# Tuning a minibinder against a bacterial mRNA interferase

The most distinctive residue at this site on the target, a bacterial mRNA interferase, was a tyrosine at the start of a helix flanked by loops. A 64-residue minibinder lay against it. Every structure and outcome here was computed, and none was tested in the lab.

Target sequence: MQKHSKSYPKRGEIFIADLDPGFGREMRKKRPILVISNNTLNKNSNTLIMVPFSSIVPEFMGPNIVDIENEGLDKRSAIIVDQIRSVDKGRLINKVGNLTSYKLFEVEDALKIVLGLESLV

Starting binder: MTLKEFAEKSAKELKELAKKVLEAGGTLEELYLKMRAKSKFAKTDEENIVFFLVKRQVMKEVNQ

Folding the sequences together gives this model.
Amino acid sequence: MQKHSKSYPKRGEIFIADLDPGFGREMRKKRPILVISNNTLNKNSNTLIMVPFSSIVPEFMGPNIVDIENEGLDKRSAIIVDQIRSVDKGRLINKVGNLTSYKLFEVEDALKIVLGLESLV
Amino acid sequence: MTLKEFAEKSAKELKELAKKVLEAGGTLEELYLKMRAKSKFAKTDEENIVFFLVKRQVMKEVNQ
């Protein structure tokens, strides 16, 4: 009998996920996603919150895009933060990496902008 | 101050900060957090967007 570990997707981890089916302009297909939900939610819920990667990196990048072009990456990609989505954990196929700390900070800042989260005045 | 002037001032200040932090042996993570702490200088939604874009550009330049 195998020993069961308490493994769950963690904030900052990158998974391949199956995003089909989708509707309209929603991103679909099997693609990398970044887990952005907090680890309490990730541990205890059947769902998590993620943002998807695109292999198409726009020439003009608005505040909704975080580019992944640094040396050491397997290929150029972008995180599309306005495609933020709750997904069932069953959509996750396999872990492929972790986002670096400063890029995760960039994603956080992009999300604050696209979600209209204001600082206290 | 115009949005263009805010962008230019922000870029100058964040590039100077980047040089100081990295010359002292700081990490890219430490640099980004210190740049984030300066976001309170942005007073409008447009300045917040511009400040984010300047942070992005500074990180691209130091990571080359």

Each mutant was made from, and compared with, the best design so far, which I call the template. Mutations always refer to the binder.

## The second helix and its surroundings

L33Y replaced a second-helix leucine that rested on target F105. Relative to the template, it was predicted to bind worse. Tyrosine reached the same partner and nothing else, so its extra bulk and hydroxyl apparently bought nothing.

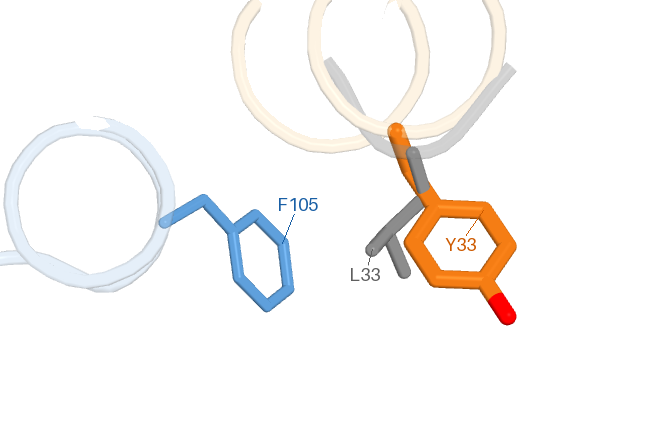
L33Y beside target F105, with the old side chain gray, the new one orange and the target blue. Only one of the repeated predictions is pictured each time, with dashes for its possible hydrogen bonds; some don't hold up in repeat predictions, and the text doesn't count them.

Y32M changed a neighbor that lay against target F105, E106 and D109 and hydrogen-bonded to D109. What followed was a large predicted impairment. Methionine touched target Y102, F105 and E106 but lost D109, and binder R36 no longer packed against F105. The ring and its hydroxyl likely did a job that a flexible, nonpolar chain could not.

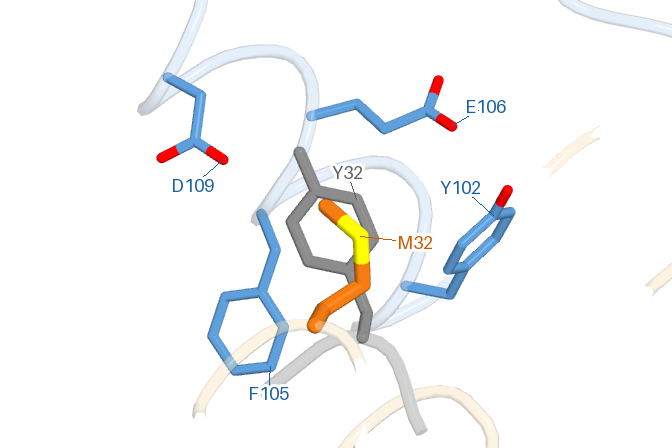
Y32M with target Y102, F105, E106 and D109.

E29K reversed the charge of a second-helix residue that touched only target S101. The takeaway was that predicted binding improved, and this became the template. Lysine kept S101, hydrogen-bonded to the target's T100 backbone and lay along Y102 and F105. Binder Y32, I49 and R56 also gained contacts with target Y102, I113 and E106, respectively. Lysine can donate a hydrogen bond to a carbonyl, which glutamate cannot, and that plausibly helped seat the helix.

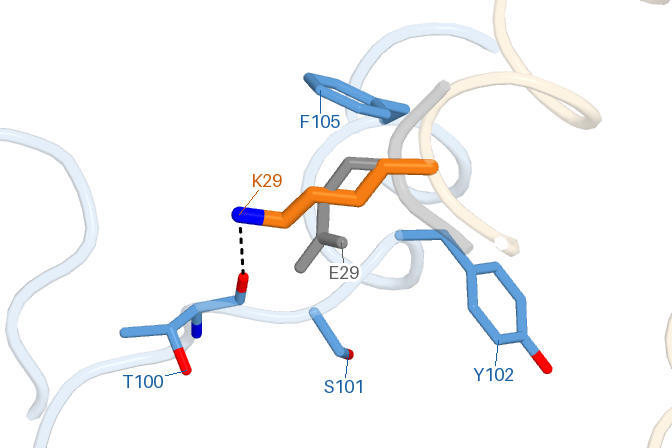
E29K with target T100, S101, Y102 and F105.

A11E altered a first-helix alanine with no lasting target contact. Predicted affinity was similar, and the template stayed. Glutamate also remained clear of the target, which probably explains the indifference.

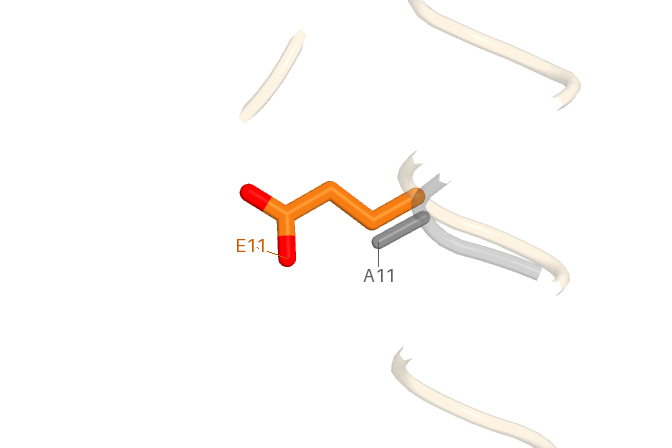
A11E, with no target residue near enough to draw.

Y32K returned to the tyrosine, which now touched target Y102 as well as F105, E106 and D109. Given this mutation, predicted binding dropped sharply. The complex could not be modelled reliably. Lysine might seem a natural partner for two acidic residues, but like methionine it presumably could not replace the broad aromatic surface.

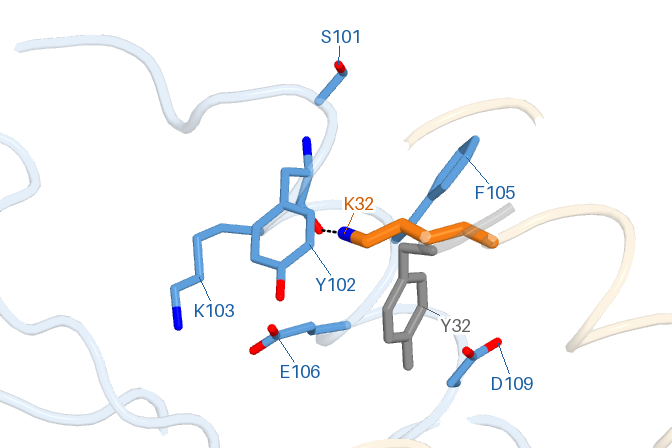
Y32K with target S101, Y102, K103, F105, E106 and D109.

## The third helix, from target Y102 to the M61 loop

N63Q lengthened a residue at the end of the third helix that hydrogen-bonded to target Y102. Compared with the template, it was predicted to bind better, and it was carried forward. Glutamine made the same hydrogen bond. The extra methylene may have eased the geometry, but the contacts alone did not explain the gain.

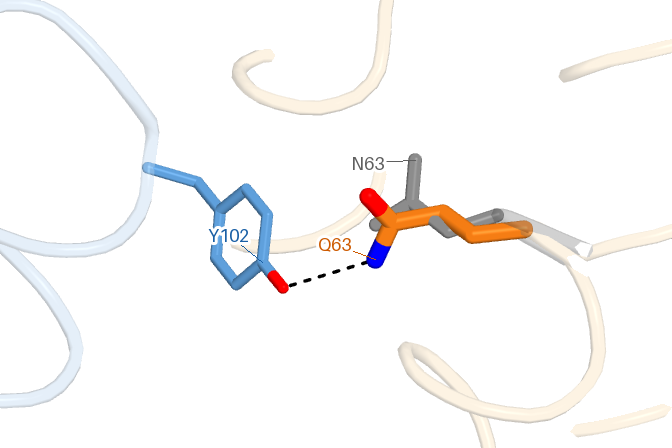
N63Q beside target Y102.

M59Q swapped out a methionine, one turn earlier, that pressed against target Y102. The predicted consequence was severe impairment. No trustworthy binding arrangement emerged. Glutamine is about as long as methionine, so its polar amide was likely a poor match for the aromatic ring.

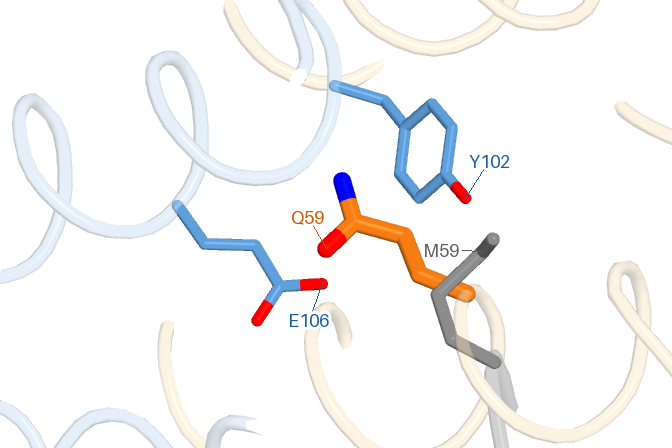
M59Q with target Y102 and E106.

R56L removed a third-helix arginine that hydrogen-bonded to the target backbone at M61, G62 and I65, leaned on M61 and formed a salt bridge with E106. The upshot was that predicted binding deteriorated badly. Leucine touched only E106. Binder K29 lost its bond to target T100, and both K29 and Y32 left Y102. A short hydrocarbon cannot satisfy backbone carbonyls, and losing that attachment seemed to unsettle the second helix too.

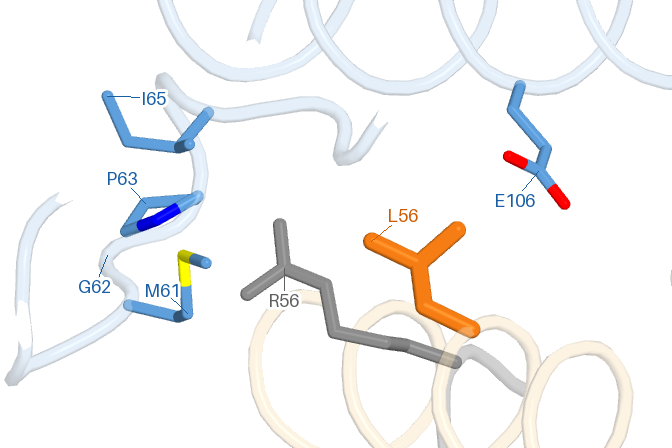
R56L with target M61, G62, P63, I65 and E106.

R56H put histidine in place of the same loop-binding arginine. Predicted affinity was lower than the template's. Histidine touched target M61, as binder L53 now did, but the backbone bonds and salt bridge were gone. Though polar, it was probably too short to stand in, and it is usually uncharged.

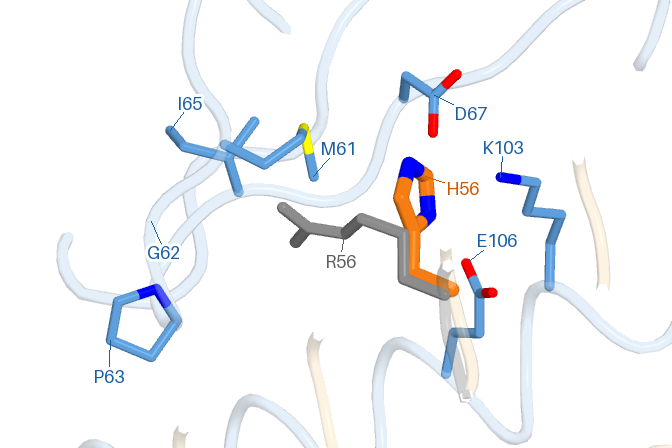
R56H with target M61, G62, P63, I65, D67, K103 and E106.

K60Y replaced a third-helix lysine that had paired with target D67 in the starting design but now sat near the like charge of target R76. With this mutation, predicted binding stayed level, and the template was kept. Tyrosine found no stable partner, and removing the possible repulsion brought no evident benefit.

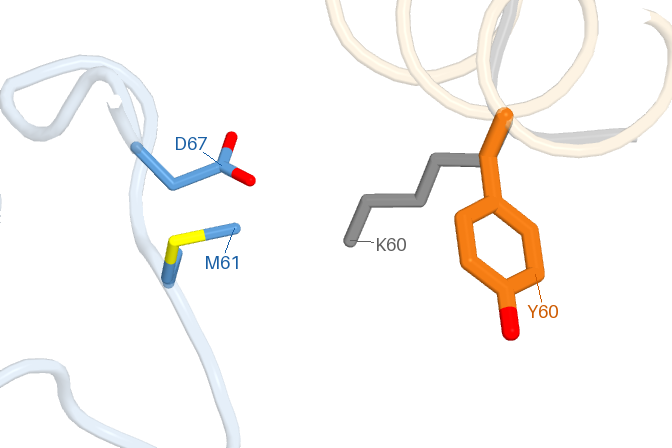
K60Y with target M61 and D67.

## The center of the site and the target's tail

F52G deleted a third-helix ring nestled among target P63, E106, D109, A110 and I113. Relative to the template, it was expected to bind far worse. Glycine made no persistent contact, binder R56 lost target M61, and binder N48 lost target E118. The mutation likely left a hole in the interface, and glycine may also have loosened the helix.

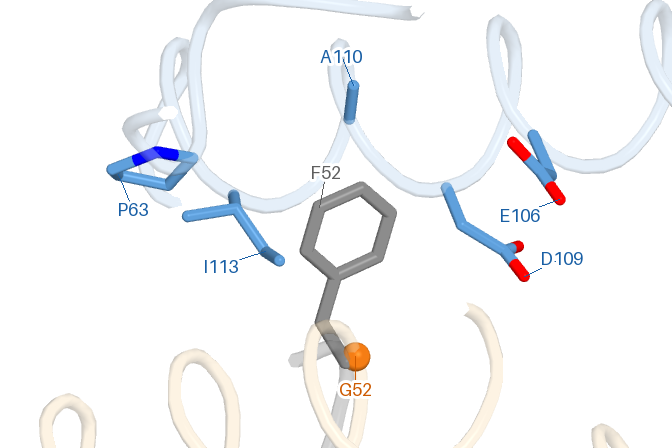
F52G with target P63, E106, D109, A110 and I113.

M59L offered a different hydrophobic residue where methionine met target Y102. A large impairment was predicted to follow. Leucine still touched Y102, so the contacts did not account for the loss. Taken with M59Q, this suggested a need for a side chain both nonpolar and unbranched.

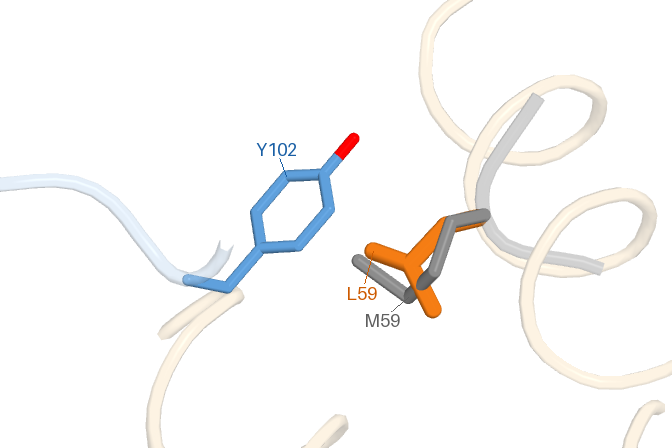
M59L beside target Y102.

N48K changed an asparagine early in the third helix that rested against target E118. Here the takeaway was improved predicted binding, and the mutant became the template. Lysine formed a salt bridge with E118 and touched V121, the target's last residue. Binder R36 traded its packing on target F105 for L120 and V121, while binder S39 hydrogen-bonded to the V121 backbone. The new charge pair plausibly drew the target's tail against the binder.

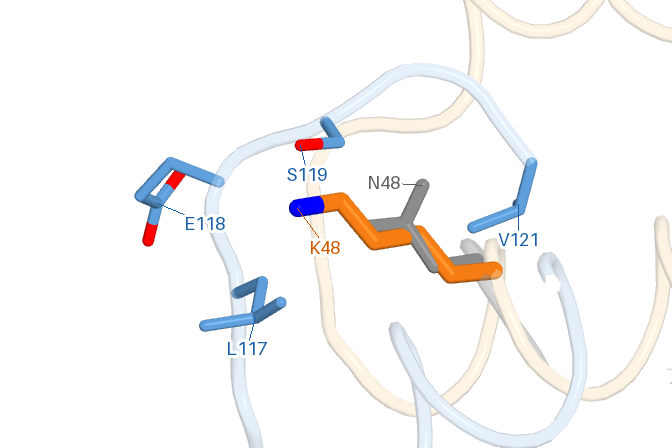
N48K with target L117, E118, S119 and V121.

R56K exchanged one cation for another at the arginine linking the target's M61 loop and E106. Predicted affinity was similar, so arginine stayed. Lysine kept only the hydrogen bond to the target's I65 backbone, while binder Y32 gained packing on D109. A long, positive side chain reaching that backbone was apparently enough, even without the salt bridge.

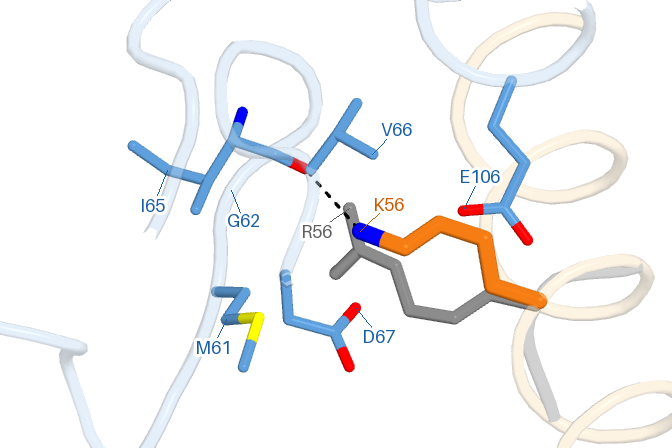
R56K with target M61, G62, I65, V66, D67 and E106.

F52K put a charge in place of the ring seated between target P63 and the helix carrying A110 and I113. Predicted binding fell steeply. Lysine left P63, E106 and A110, lay along D109, K112 and I113, and paired with E118. Binder K48 lost its own salt bridge to E118, and the R36–L120 contact and S39–V121 hydrogen bond disappeared. The lysine seemingly vacated the pocket only to compete for an acid that already had a partner.

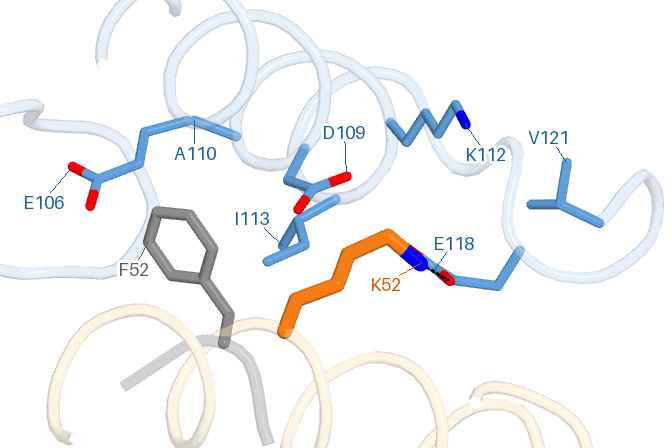
F52K with target E106, D109, A110, K112, I113, E118 and V121.

R56Y tried a large aromatic in place of the arginine bonded to the target's loop backbone. Against the template, it was predicted to bind much worse. Tyrosine touched target M61 and hydrogen-bonded to D67, but made no backbone bonds. Binder R36 moved from the target's tail back to F105, and S39 lost its bond to V121. As with leucine and histidine, the missing long, flexible cation was the likely problem.

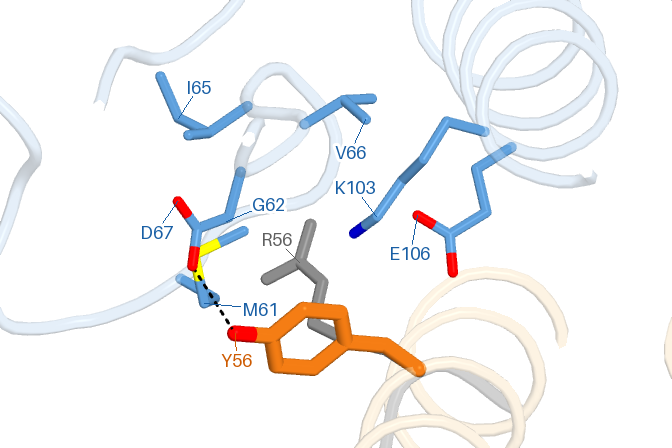
R56Y with target M61, G62, I65, V66, D67, K103 and E106.

R36E reversed a second-helix arginine that formed salt bridges with target E108 and D109, hydrogen-bonded to the F105 backbone and touched L120 and V121, though it sat near the positive K112. The predicted result was heavy impairment. Modelling gave no dependable complex. Repulsion from the two acids presumably outweighed any attraction to K112.

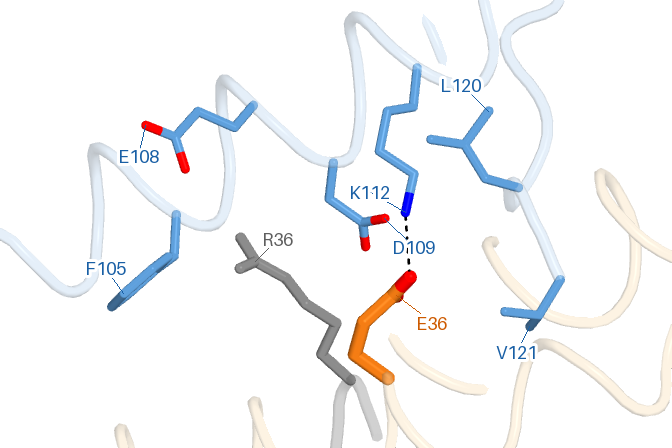
R36E with target F105, E108, D109, K112, L120 and V121.

K48L made a hydrophobe of the lysine that paired with target E118 and touched V121. The takeaway was that predicted binding deteriorated. Leucine met target L120 instead, and binder R36 and S39 both lost V121. This supported the idea that charge helped hold the tail in place.

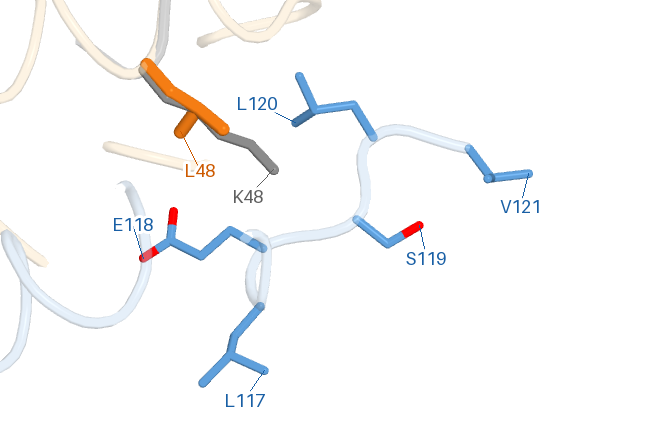
K48L with target L117, E118, S119, L120 and V121.

## The whole interface

The best design carried E29K, N63Q and N48K. It was predicted to bind far better than the starting binder, with a confidently modelled interface.

Final binder: MTLKEFAEKSAKELKELAKKVLEAGGTLKELYLKMRAKSKFAKTDEEKIVFFLVKRQVMKEVQQ

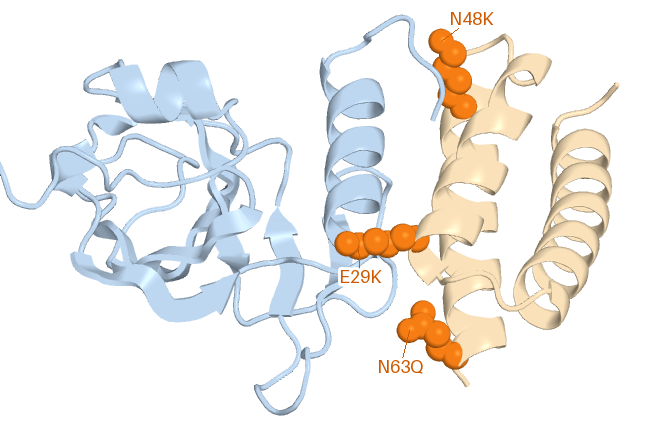
The final complex, with the target pale blue, the binder pale orange and the mutated side chains as orange spheres.

At the center, the predictions favored two binder aromatics: F52 between target P63, A110 and I113, and Y32 across F105 and E106 with a hydrogen bond to D109. Around target Y102 and F105, they favored methionine at binder position 59, glutamine at 63 and leucine over tyrosine at 33.

Around that core, they favored long, positive binder side chains with specific partners: K29 for the target's T100 backbone, R36 for E108 and D109, K48 for E118, and arginine or lysine at 56 for the backbone around I65. Positions 11 and 60 tolerated the changes tried.

The predictions argued against replacing either central ring, even with a lysine aimed at nearby acids. They also disfavored an acid at 36, a branched or polar residue at 59, leucine at 48, and short or aromatic side chains at 56.